Side-chain variants of a nanobody against archaeal initiation factor 2 alpha

The starting design is a 124-residue nanobody modelled against a largely helical, lysine-rich surface of translation initiation factor 2 subunit alpha from Pyrococcus abyssi. All structures and binding outcomes here are computed, with no measurements behind them.

Target: AREYPEEGEFVVATVKRIHNYGAFLELDEYPGKEAFMHISEVASTWVRNIRDYLKEGQKVVAKVIRVDPRKGHIDLSLRRVTQQQRKAKLQEFKRAQKAENLLKLAAEKLGKDFETAWREVWVPLEEEWGEVYAAFEDAAKDGIDVLKGHVPDEWLPVLKEIIDNYVEVPTVTIDAEFEITVPKPNGVEIIKEALIRARDRANKEKDVEVKFTYLGAPRYRIDITAPDYYKAEEVLESIAEEILRVIKEAGGEATLLRKEK

Starting binder: QVQLQESGGGLVQAGGSLRLSCAASGDIFRYFAMGWYRQAPGKEREFVAAITSGGSTYYADSVKGRFTISRDNAKNTVYLQMNSLKPEDTAVYYCAASLSGRWSEGVPDEYDLWGQGTQVTVSS

The predicted pose of the binder on its target:
Amino acid sequence: AREYPEEGEFVVATVKRIHNYGAFLELDEYPGKEAFMHISEVASTWVRNIRDYLKEGQKVVAKVIRVDPRKGHIDLSLRRVTQQQRKAKLQEFKRAQKAENLLKLAAEKLGKDFETAWREVWVPLEEEWGEVYAAFEDAAKDGIDVLKGHVPDEWLPVLKEIIDNYVEVPTVTIDAEFEITVPKPNGVEIIKEALIRARDRANKEKDVEVKFTYLGAPRYRIDITAPDYYKAEEVLESIAEEILRVIKEAGGEATLLRKEK
Amino acid sequence: QVQLQESGGGLVQAGGSLRLSCAASGDIFRYFAMGWYRQAPGKEREFVAAITSGGSTYYADSVKGRFTISRDNAKNTVYLQMNSLKPEDTAVYYCAASLSGRWSEGVPDEYDLWGQGTQVTVSS
């Protein structure tokens, strides 16, 4: 574990004390380390009153702009953090906290202290996945065996239980449109039945969700949520094949319209 | 499969009291930060109270001094004691849990689990 952050690193920090010339912050991820943010680094506009931007106890995402380990000086900037960088760092921070809490529970269930859980589980998973929660997500998606060989086998049953109960599989969503016509008196019922059947069949797959939305004749939107884009496209192609077949057999026409952006 | 189940809602006259309970299934309860939120018809869901896994409490200004949040980790239950109730307190009250366990200004609150809600109606 690193004692000091690196220059350029994004950190979560808590405002401790505010002065006219700047603020002192505690680094949440580096216990015992205090940093300073000069008033010129608080916002990209001229800051008249620092208390309009910061208050004591506030957590912020800041960029480390200088580290002097000899003197213990760490300088932070808020204005050099984009909104995208702030969101990414906050998500990373929250995911680490979730993983830590889940690992604490796993350790308790096995009768092990957290130091042992850190050494035997956290460190190996962080090394291999870069982020422990990402390892938990892979295990949720593909099964606990993805962790085999990376952590001692005795942890696997308890981690499986905890991951199954608390970790959601990340997903993506794609959309497309169908143009569907059936030139018969009961054409709408034929189309409706075909869509419902295809949706219900696809929804039986793990972590797949399909939704149809009527846009007005002859247009129908399909939304597919799946664990990744390859799976989402596979499901779309399967549904399209089924719908085209069923609609043609009924004497109609169906066309899949793909978005090009 | 952890679920949150609220109870204790109902109809009460202004100035009265109610105690809401929220029971959590599963054995991770002591690591959750727990919160109560409410939503009146036509309004956005708003924060009422929160309690960290370590027991620190936080309240919306509108309920300070009247509401008390507490937890009983042995029973996997969080409580909201509501005293001196006002018609403005009428809402559906939701229990929520956060695996991150953190509460902070400047870091968005994020709750991983929500209950179904319980109706509290305060008559004048």

Numbering is sequential along each chain and follows no antibody scheme. In the binder's CDR1, D27 and R30 form salt bridges with target K109 and E108, while I28, Y31 and F32 together cover target N101, K104, L105 and Y166. In CDR3, L99 rests on target K98, and E110 and D112 pair with target K94 and K98. Each trial makes one substitution in the baseline, the best binder so far.

Trial 1. Binder E105, in CDR3, only grazes target K55 and K59. Does the E105D variant gain or lose affinity?

Prediction: It loses affinity. No reliable pose emerges, so contacts cannot explain why shortening this acid matters. E105 stays.

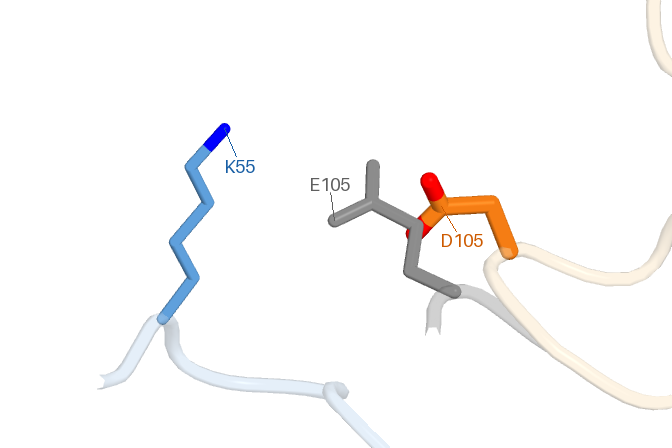
E105D beside target K55, with the old side chain gray, the new one orange and target residues blue. In every panel, a dashed line is a polar contact in that particular model; the text goes by what most predictions agree on, which may be fewer bonds.

Trial 2. Binder S104, in CDR3, has no consistent partner on the target. Would the nanobody bind better or worse after S104R?

Prediction: Neither, it should be similar. Arginine hydrogen-bonds to target T14 and forms a salt bridge with D28, but also lies against the positive K59. Repulsion may offset the gains. S104 stays.

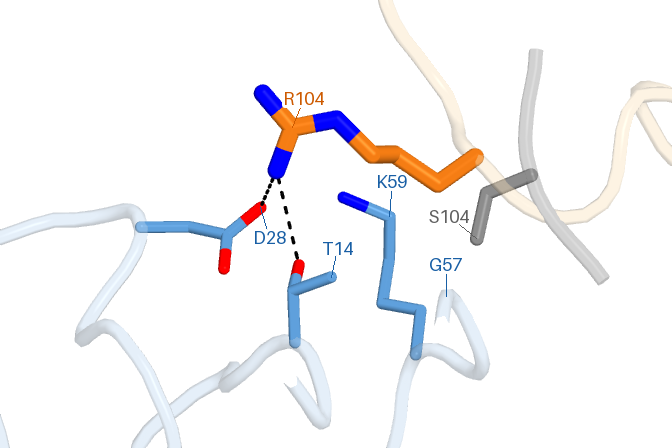
S104R with target T14, D28, G57 and K59.

Trial 3. How does S104F, which puts an aromatic ring in place of the same unengaged serine, alter recognition of the target?

Prediction: Recognition improves greatly. The ring lies against target K59 and F93, probably burying the lysine's hydrocarbon stem and the aromatic surface without bringing in a charge. S104F joins the baseline.

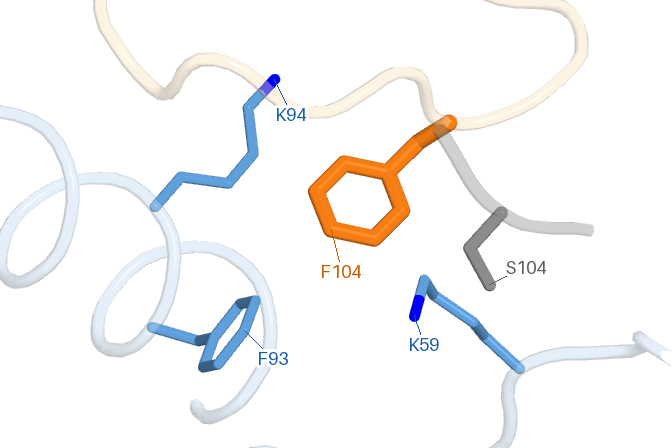
S104F with target K59, F93 and K94, the old binder superimposed on the new pose.

Trial 4. Binder S98, in CDR3, makes no lasting target contact. Could S98E give a tighter hold?

Prediction: No, the hold stays similar. Glutamate forms a salt bridge with target K98, but the attraction may only repay the cost of taking water away from both charges. S98 stays.

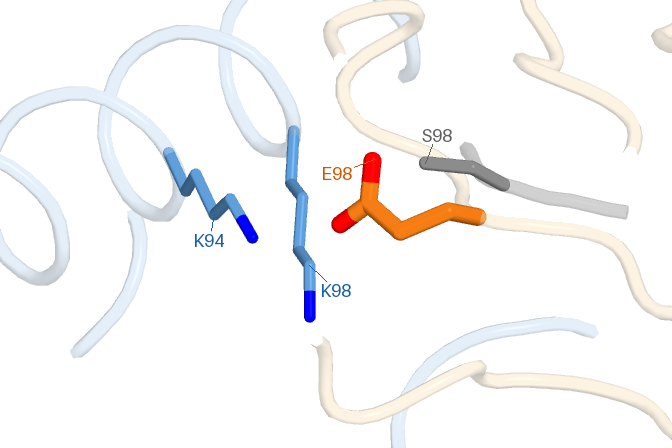
S98E with target K94 and K98.

Trial 5. S98K gives that same unpartnered serine position a positive charge. Does it help, hurt or stay neutral?

Prediction: It hurts badly. There is no dependable pose to inspect. Since glutamate here reaches target K98, repulsion between the two lysines is a plausible cause. The baseline is unchanged.

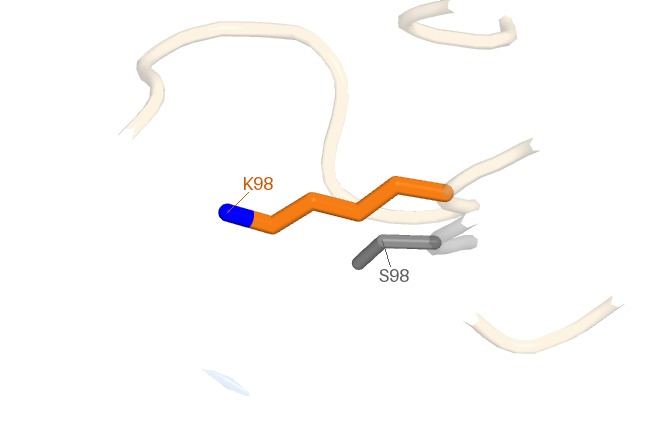
S98K, with no target residue near enough to draw.

Trial 6. Binder R102, in CDR3, forms a salt bridge with target D28, leans on F93 and sits near the like charge of K59. Does R102M improve binding, or is it a liability?

Prediction: It improves binding. Methionine settles against target F93 and Q97. Keeping a long packing side chain while removing the charge near K59 apparently outweighs the lost salt bridge. R102M is carried forward.

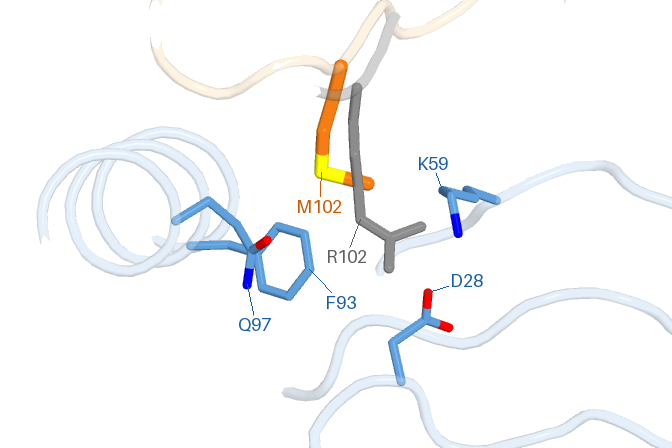
R102M with target D28, K59, F93 and Q97.

Trial 7. Binder M102 now touches target F93 and Q97. Does the M102F variant gain or lose affinity?

Prediction: Neither; affinity is conserved. Phenylalanine keeps both partners and adds target K59, while contacts elsewhere come and go. Methionine may already supply most of the useful packing, and it stays.

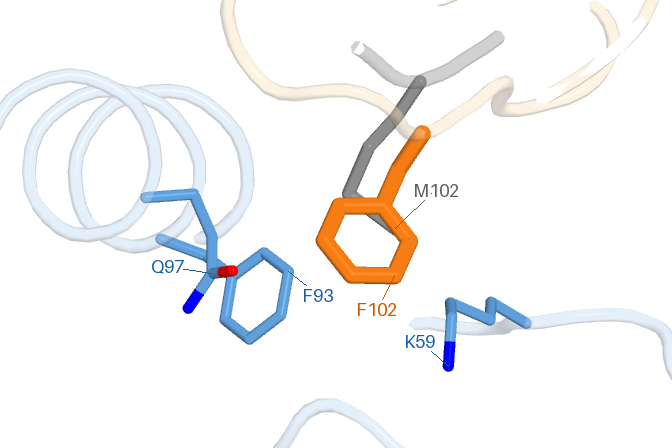
M102F with target K59, F93 and Q97.

Trial 8. M102G removes the side chain that meets target F93 and Q97. Would the nanobody bind better or worse?

Prediction: Worse, apparently. Glycine loses both contacts and only brushes target K59. Lost packing, perhaps along with a more flexible loop, is the likely cost. M102 is retained.

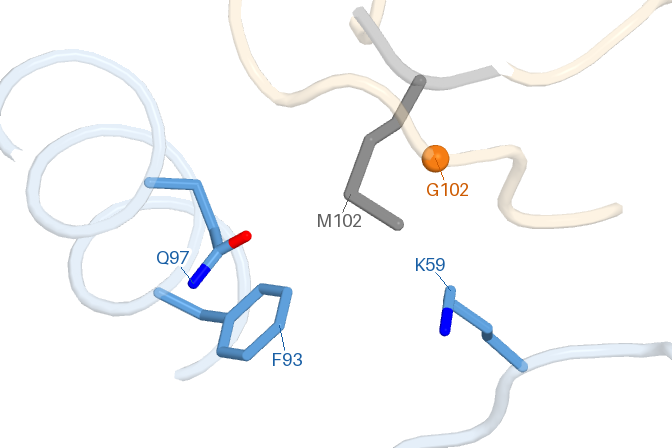
M102G with target K59, F93 and Q97.

Trial 9. Binder R30, in CDR1, forms a salt bridge with target E108. How does R30M alter recognition?

Prediction: Recognition is essentially unchanged. Methionine finds no regular partner, which suggests that the salt bridge contributes little overall. The baseline keeps R30.

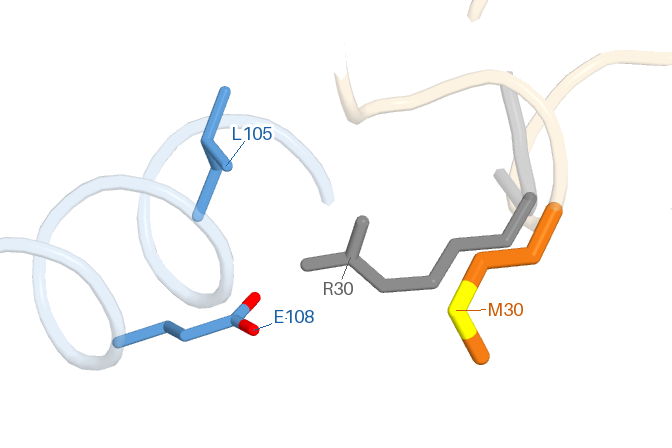
R30M with target L105 and E108.

Trial 10. M102Y replaces the methionine resting on target F93 and Q97 with a hydroxyl-bearing ring. Could it tighten the hold?

Prediction: No, the hold stays similar. Like phenylalanine, tyrosine contacts target K59, F93 and Q97, so this site seems to accept several large, uncharged side chains. M102 stays.

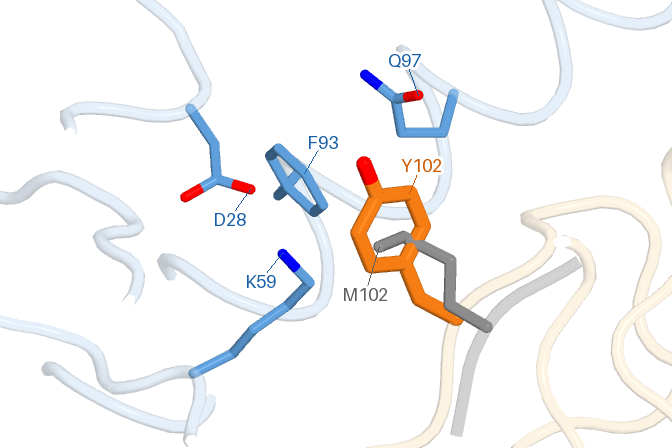
M102Y with target D28, K59, F93 and Q97.

Trial 11. Binder L113, at the end of CDR3, has no stable contact with the target. Does L113W improve binding, or is it a liability?

Prediction: It improves binding. Tryptophan reaches target Y166, and binder Q1 gains a backbone-to-backbone hydrogen bond with target N165. The broad ring probably spans a gap that leucine cannot. L113W enters the baseline.

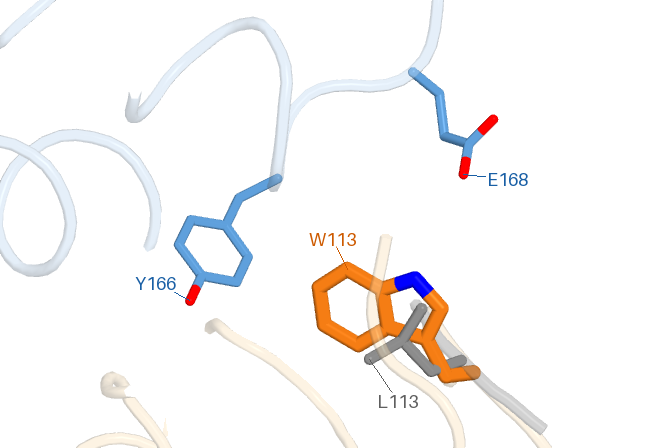
L113W with target Y166 and E168.

Trial 12. In this baseline, binder F104 nestles among target K59, L90, F93 and K94. Does F104V gain or lose affinity?

Prediction: Neither; affinity is conserved. Valine keeps only target L90. The contacts do not explain this tolerance, though nonpolar character may matter more here than ring size. F104 stays.

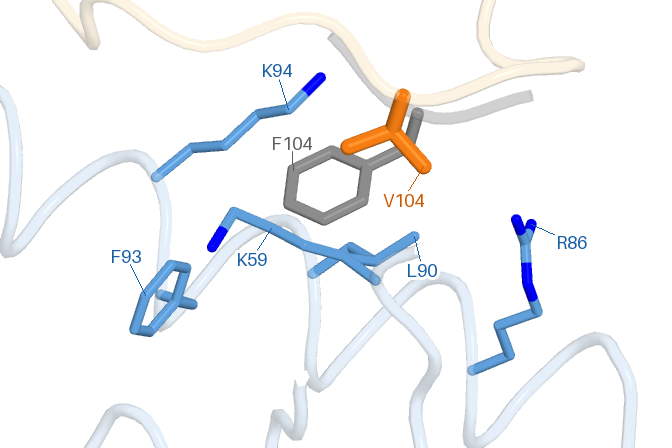
F104V with target K59, R86, L90, F93 and K94.

Trial 13. F104K swaps the ring lying among target K59, L90, F93 and K94 for a charged chain. Would binding be better or worse?

Prediction: Worse. Lysine gives up that packing and sits close to the positive target R86. As with arginine earlier, a positive side chain meets a like charge, which may be why neither offers the benefit of a nonpolar one. F104 is retained.

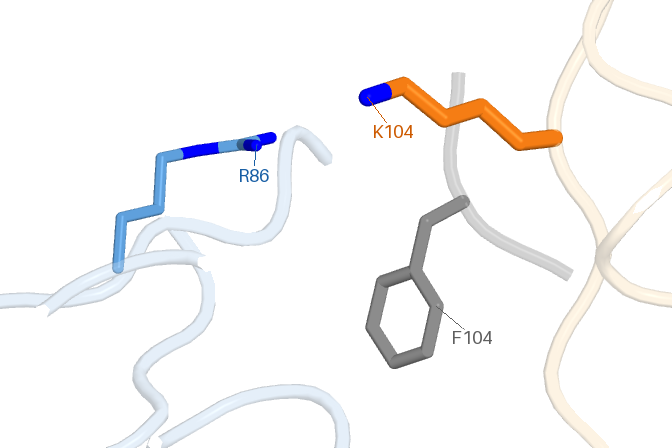
F104K with target R86, the old binder superimposed on the new pose.

Trial 14. Binder W113 lies against target Y166. How does W113K alter recognition?

Prediction: Recognition worsens. Lysine trades the Y166 contact for a salt bridge with target E168, which seems a poor exchange for aromatic packing. W113 stays.

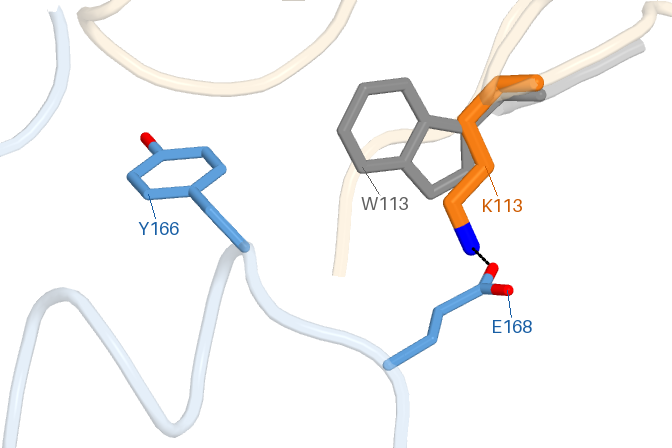
W113K with target Y166 and E168.

The best design overall is R102M/S104F/L113W. It is predicted to bind far better than the start, and its interface is modelled with confidence.

Final binder: QVQLQESGGGLVQAGGSLRLSCAASGDIFRYFAMGWYRQAPGKEREFVAAITSGGSTYYADSVKGRFTISRDNAKNTVYLQMNSLKPEDTAVYYCAASLSGMWFEGVPDEYDWWGQGTQVTVSS

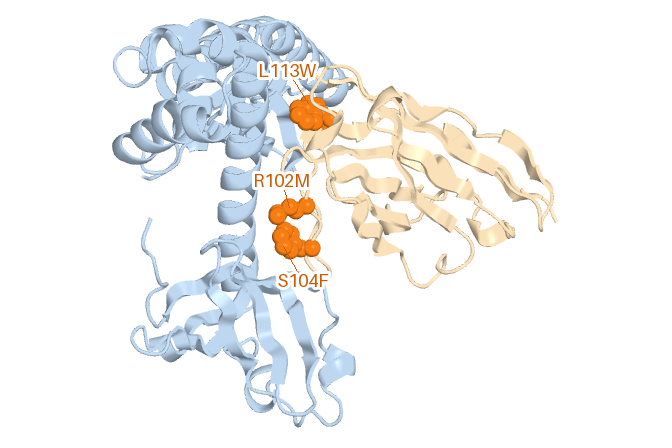
The final complex, with the target pale blue, the binder pale orange and the side chains that differ from the start as orange spheres.

The predictions favor a binder that covers this target's nonpolar patches. Binder position 104 suits a hydrophobic side chain, phenylalanine or valine, near target L90 and F93. Position 102 suits a large, uncharged one against target F93 and Q97, with methionine, phenylalanine and tyrosine about equal. At position 113, tryptophan against target Y166 is the best of those tried.

Around these, the model has binder V2 and I28 on target Y166, binder Y31 and L99 along the helix bearing target N101, and binder D27 and D112 paired with target K109 and K98, although no trial tests those residues. The predictions argue against lysine at binder positions 98, 104 and 113, arginine or glycine at 102, and aspartate at 105. None of the substitutions that form a new salt bridge improves predicted binding, so even on this highly charged surface, nonpolar packing is the better bet.